The target was a gene transfer agent family protein: MDFDDQLRRYFATDDLMSVTPDVLASGIEHMRVDFGLAQDGERRFALWAMLHMFGAAPDLDVAFDNEEDRNSARNLMELLERAAPE

The starting antibody Fv, numbered sequentially along each chain: VH: EVQLQQSGPELVKPGASVKVSCKASGYTFTSYGMYWVKQNHGESLEWIAYIYDGGGSSFYNQKFQGKATVTLDKSSSTAFMHLNSLTSEDSAVYYCARGLASPDFWGQGTLVTVSA VL: QAVVTQESALTTSPGETVTLTCRSSTGAITKWHFANWVQEKPDHLFSGLIGVTSIRFPGVPARFSGSLTGDKAVLTITGAQTEDEAIYFCALRMAPRLVFGGGTKLTVL

Predicted starting complex, target first:
Amino acid sequence: MDFDDQLRRYFATDDLMSVTPDVLASGIEHMRVDFGLAQDGERRFALWAMLHMFGAAPDLDVAFDNEEDRNSARNLMELLERAAPE
Amino acid sequence: EVQLQQSGPELVKPGASVKVSCKASGYTFTSYGMYWVKQNHGESLEWIAYIYDGGGSSFYNQKFQGKATVTLDKSSSTAFMHLNSLTSEDSAVYYCARGLASPDFWGQGTLVTVSA
Amino acid sequence: QAVVTQESALTTSPGETVTLTCRSSTGAITKWHFANWVQEKPDHLFSGLIGVTSIRFPGVPARFSGSLTGDKAVLTITGAQTEDEAIYFCALRMAPRLVFGGGTKLTVL
């Protein structure tokens, strides 16, 4: 999972600390829209993980329709809680 | 202008419950989550819970699991925190604060006093 | 359990630059901790200053800046003013948790 790649896609920079509050809010909203539209499982999971870091992820039962994906997301949540990505 | 208006102070007996409200205005309520924070007599802050409307997610500090329940009412743009089975340890000022990655606007606080 | 540590007290003078620090027991603070700074003035008046390490919230004076330095999150007040006398809390997001430091009492004399 490459959170820096997602930053470049949604914020036009990998330096989150250089964005304005308006750019941050817009980027998060863009990610939410793309998550709702995405059908590729890997892309959906990557978007969900980033939204989770921002506190804007949908509930697991809404986000994923199978238990395997929900369990993978729960495992990721535990990892991120202990060690933020680089 | 973002505003978070919390309900007034509560004086309750041990074993009672209280429901603190936090009415939001000046922004799109469903675009942000709500943090709940406890301040013990002007000192330390403790995170209680976070709730985000855009999918129904809520998360709790394990210390407050079973003690606190947080909810949102979209129609009134109001967040609620219910505290049950109160003891003197629960006497504190409680805050709501909106945010996503981190809180940005804070409510004025609600004093809860649990007294026999 | 993560512990977030701040200086308990600092003293500065009007016009001086003062630096408040925030450390995590779990290791280096990164941009993914979304370091947050909040100011508490008398009578429990909380005002958000900075989020996501360095983003000033609307209405926050430009003298407040946030950054990461080494393993720490830092709040810098460039040209402190007497009205900046307050308690400053840092908070780190360890998603979905929010962990507060103990707060730094800043005195401006």

All structures and binding effects described here were computed, and none was measured.

The first variant was VL A95Y, in CDR-L3, where the alanine rested against target M53. With this replacement, predicted binding came out weaker than for the starting design. The tyrosine still met M53, but VL R93 and VL P96 both lost hold of target H52. Despite new contacts elsewhere, the large ring probably unsettled the loop.

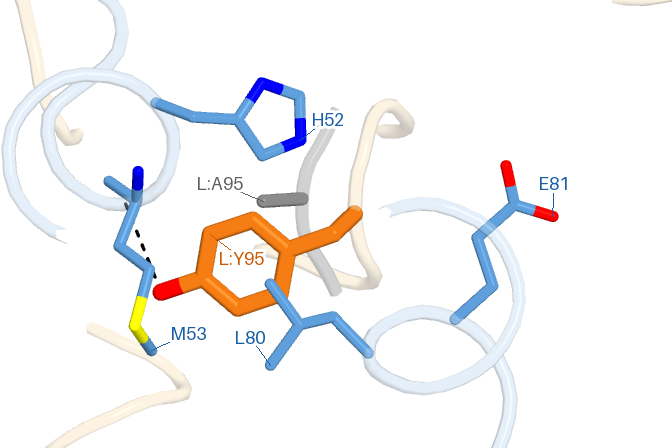
VL A95Y near target H52, M53, L80 and E81, with the old side chain in gray, the new one in orange and target residues in blue. Each close-up shows one of several predicted models, with close polar atoms joined by dashes; a bond that most other predictions lack is treated as absent in the text.

VL K31F replaced a CDR-L1 lysine that formed a salt bridge with target D4, hydrogen-bonded to the D14 backbone and touched L16. With it in place, modelled binding was far weaker than for the starting design. No reliable bound arrangement emerged. Phenylalanine can make neither polar interaction, which may explain the loss.

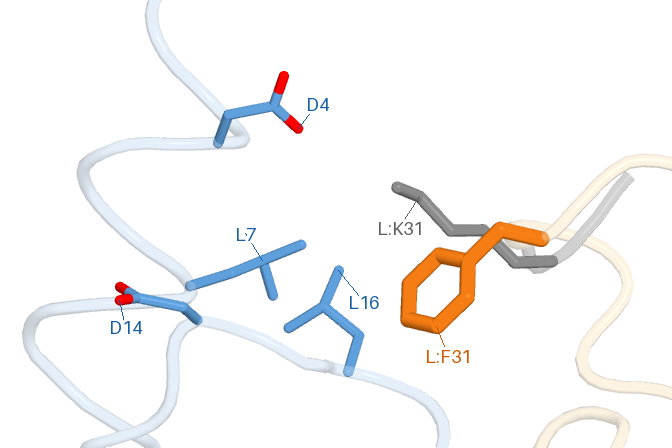
VL K31F with target D4, L7, D14 and L16.

VL I55V shortened a CDR-L2 side chain that only grazed target V19 and P21. According to the structural model, it increased binding, and the variant became the working design. The valine lay against target M17 and T20. Having one carbon fewer may have let the loop settle closer to this stretch.

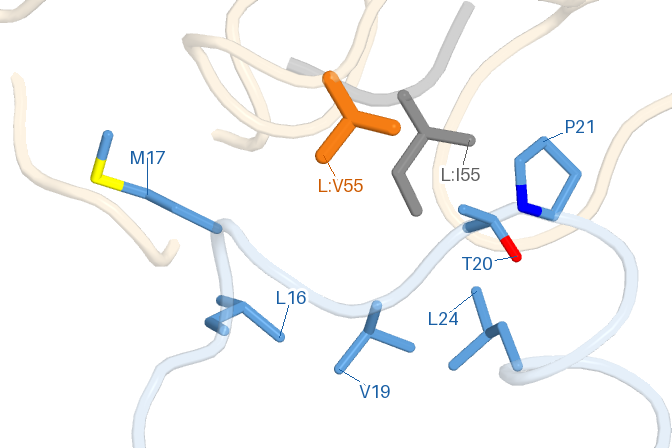
VL I55V beside target L16, M17, V19, T20, P21 and L24.

VH L100P changed a CDR-H3 leucine that lay across target L24, A25 and I28. Predicted binding came out far weaker than for the working design. Proline reached only I28, while VH A101 lost its packing against target F54 and VH F59 against target M77. The short, rigid residue likely covered less of the hydrophobic patch and also distorted the loop.

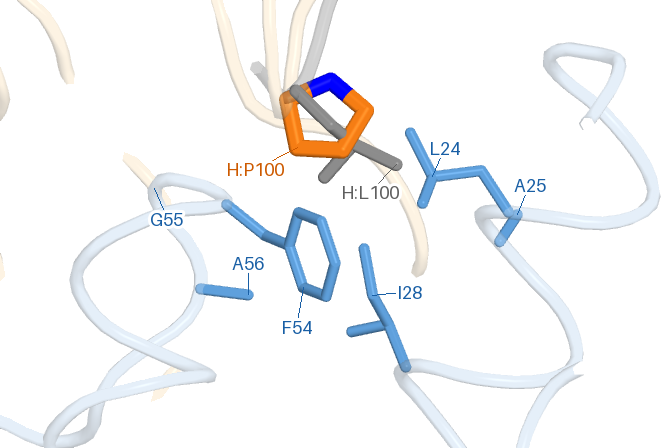
VH L100P with target L24, A25, I28, F54, G55 and A56.

VH D104L + VL F57S replaced two residues, in CDR-H3 and CDR-L2, that both touched target P21. With the pair in place, computed binding was weaker than for the working design. Neither new side chain kept a steady contact. VH Y32 also lost its hydrogen bond to target D22, and VH L100 left target L24 and A25. The grip on this helix apparently loosened, although VL V55 picked up P21. The two effects could not be separated.

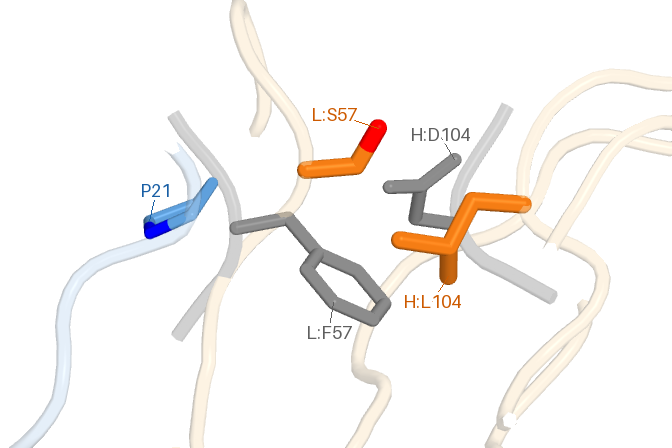
VH D104L + VL F57S around target P21.

VL F34L altered a CDR-L1 phenylalanine seated against target L16, M53 and F54. According to the model, it greatly decreased binding. Leucine kept L16 and F54 but missed M53, and VH L100 lost target L24. Hydrophobicity alone seemed insufficient here, perhaps because the broad, flat ring filled the space better.

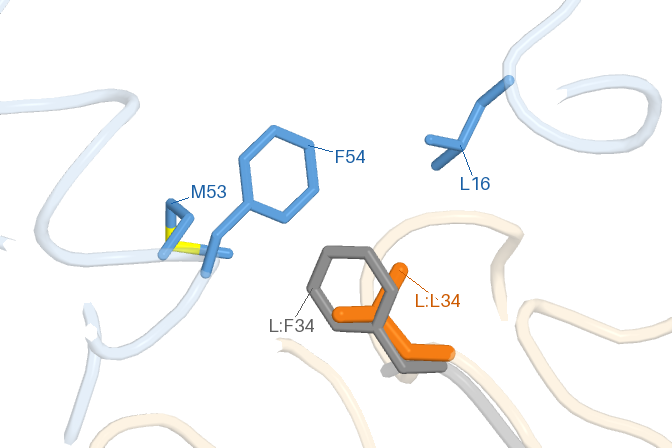
VL F34L against target L16, M53 and F54.

VH D53P fell at a CDR-H2 position with no steady target contact. Predicted binding came out about equal to that of the working design, which was kept. Proline made no lasting contact either, consistent with a position away from the binding surface.

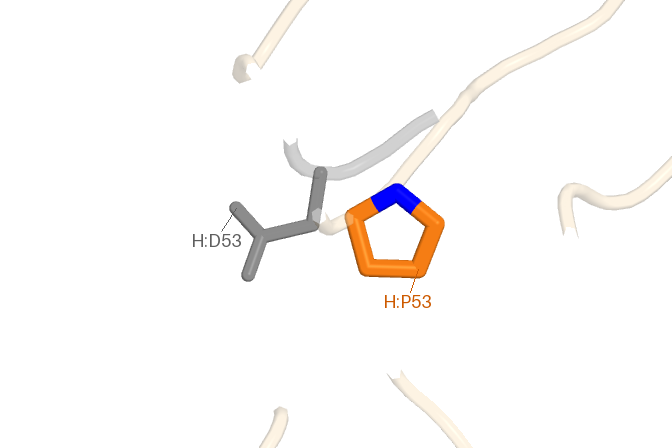
VH D53P, with no target residue close enough to be drawn.

VL T53F replaced a CDR-L2 threonine that had no steady contact in the working design. With it in place, modelled binding was stronger, and the replacement was carried forward. The ring reached target L7, L16, V19 and F54. Covering this hydrophobic cluster probably outweighed the contacts that VL W32 gave up with target L16 and F54, and VH L100 with target L24.

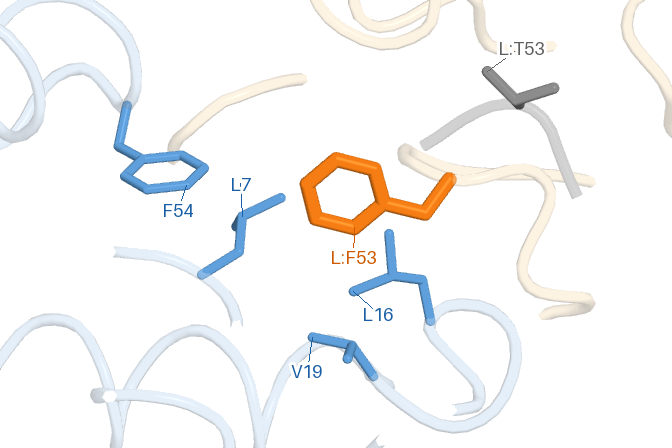
VL T53F with target L7, L16, V19 and F54, the old binder overlaid on the new pose.

VL S54G + VL M94Y changed a CDR-L2 serine that brushed target M17 and a CDR-L3 methionine that brushed target L80 and E81. According to the model, the pair increased binding, and both joined the working design. The glycine remained marginal to M17, whereas the tyrosine lay along target E81, R82 and A83. VH L100 also regained target L24. A ring with a polar tip plausibly suited this charged helix end, but neither replacement was tested alone.

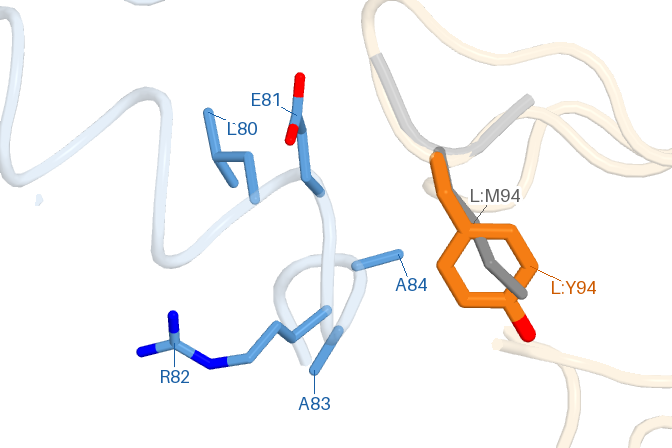
VL M94Y beside target L80, E81, R82, A83 and A84.

VH S57G removed a CDR-H2 side chain that only just reached target D59. Predicted binding came out about level with the working design, so the serine stayed. Glycine had no steady contact, while the VH G54 backbone gained a hydrogen bond to target R32. The serine had apparently contributed little.

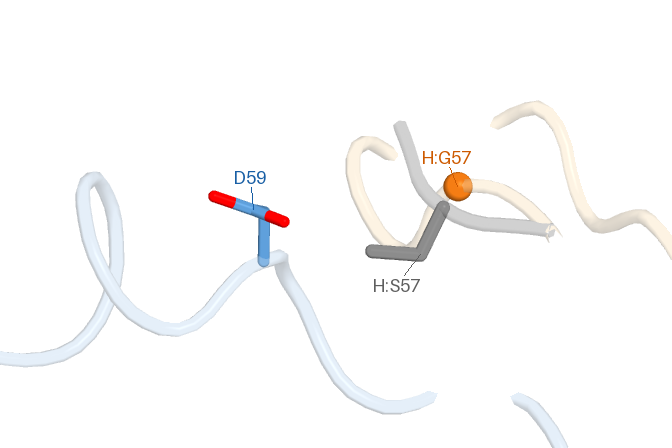
VH S57G near target D59.

VL R56Y replaced a CDR-L2 arginine in faint contact with target M17. With it in place, computed binding was weaker than for the working design. The tyrosine found no steady partner, and neighboring VL V55 lost M17, although VH Y52 and VH G54 gained contacts with target R32. A disturbed loop is possible, but these mixed changes did not clearly explain the result.

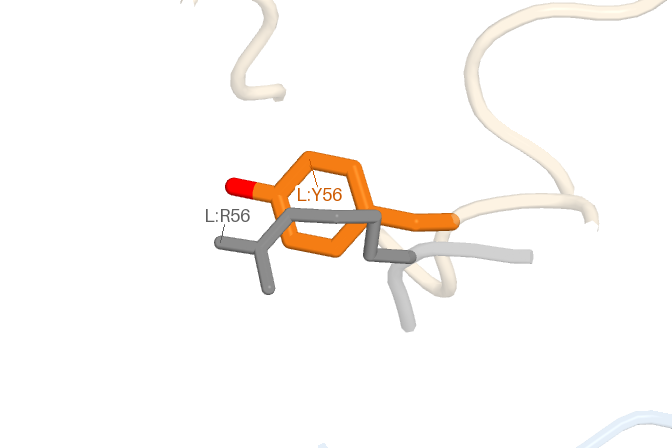
VL R56Y, with no target residue within drawing range.

VL F34M + VL A95H changed two residues that touched target M53, the phenylalanine also meeting target F54. According to the model, the pair decreased binding. Those contacts survived, and the histidine added a hydrogen bond to the M53 backbone. However, VL T30 lost its hydrogen bond to target P85, VL W32 left target D4, and VL Y94 left target E81. Either replacement could have been responsible, since removing the ring at VL 34 and enlarging VL 95 had each been unfavorable before.

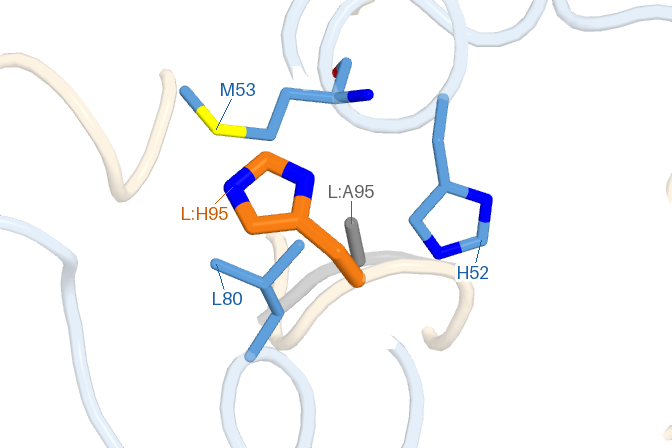
VL A95H with target H52, M53 and L80.

VL R97H replaced a CDR-L3 arginine that by then only skimmed target E81. Predicted binding came out about equal to that of the working design, and the replacement was not adopted. Histidine rested against E81. The arginine's salt bridge in the starting design had already faded, so there was probably little to lose.

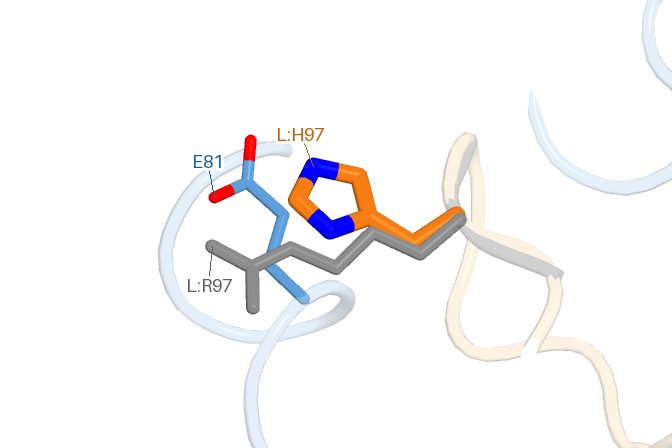
VL R97H next to target E81.

VH Y32F removed the hydroxyl from a CDR-H1 tyrosine that touched target P21 and A25 and hydrogen-bonded to D22 and the P21 backbone. With it in place, modelled binding was about the same as for the working design, which kept its tyrosine. Both hydrogen bonds disappeared while the ring contacts remained, suggesting that the ring mattered more than the hydroxyl.

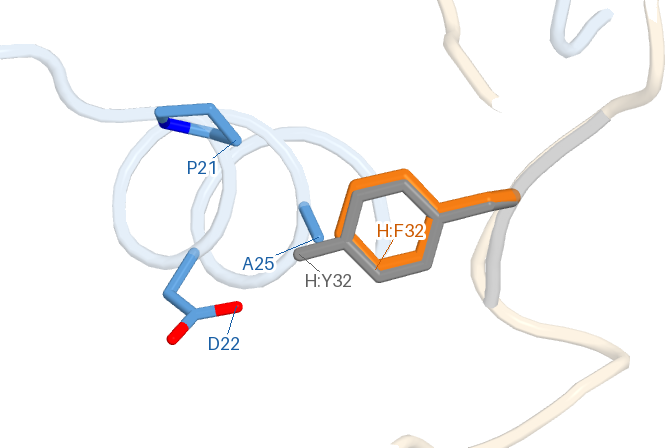
VH Y32F with target P21, D22 and A25.

VH G55D added an acidic side chain at a CDR-H2 glycine that lightly touched target D59. According to the model, it left binding essentially unaffected, and it was not carried forward. The aspartate formed a salt bridge with target R32, while VH Y32 lost its hydrogen bond to the target P21 backbone. The cost of stripping water from the charges may have offset the new pairing.

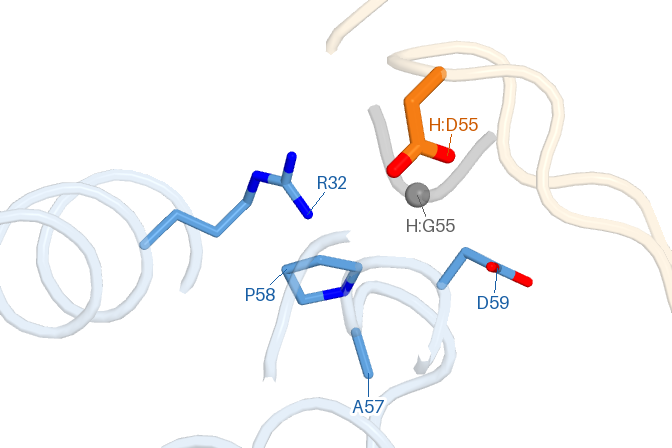
VH G55D with target R32, A57, P58 and D59, the old binder overlaid on the new pose.

The best design overall carried VL T53F + VL S54G + VL I55V + VL M94Y. It had a confidently modelled interface and was predicted to bind far better than the starting design: VH: EVQLQQSGPELVKPGASVKVSCKASGYTFTSYGMYWVKQNHGESLEWIAYIYDGGGSSFYNQKFQGKATVTLDKSSSTAFMHLNSLTSEDSAVYYCARGLASPDFWGQGTLVTVSA VL: QAVVTQESALTTSPGETVTLTCRSSTGAITKWHFANWVQEKPDHLFSGLIGVFGVRFPGVPARFSGSLTGDKAVLTITGAQTEDEAIYFCALRYAPRLVFGGGTKLTVL

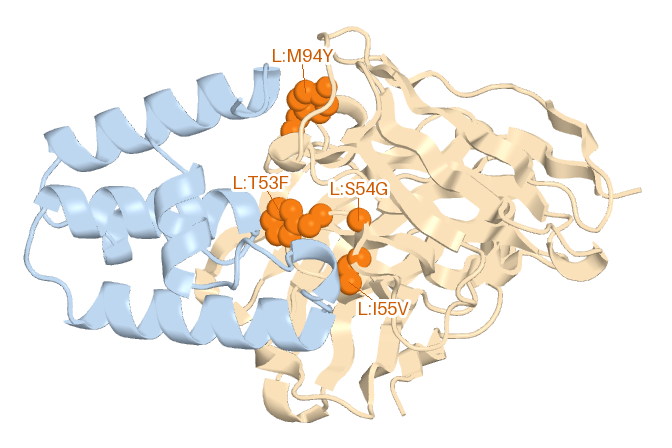
The final complex, with the target in pale blue, the binder in pale orange and side chains that differ from the start as orange spheres.

The predictions favored close coverage of the target's hydrophobic surface. That meant phenylalanine at VL 53 against target L7, L16, V19 and F54, phenylalanine at VL 34 against target M53 and F54, and leucine at VH 100 across target L24, A25 and I28. A compact valine suited VL 55 along target M17 to T20, as did an aromatic ring at VH 32 beside target P21. Tyrosine at VL 94, along target E81 to A83, was favored together with glycine at VL 54. Among charged contacts, the best supported was the lysine at VL 31 facing target D4. VL W32, VH Y50 and VH A101 also held the target in both the starting and final models, but were never varied.

The predictions argued against phenylalanine in place of that lysine, proline at VH 100, losing the ring at VL 34, bulk at VL 95, tyrosine at VL 56, and replacing VH D104 and VL F57 together. The replacements tried in CDR-H2 and at VL 97 made little predicted difference, even when one added a salt bridge.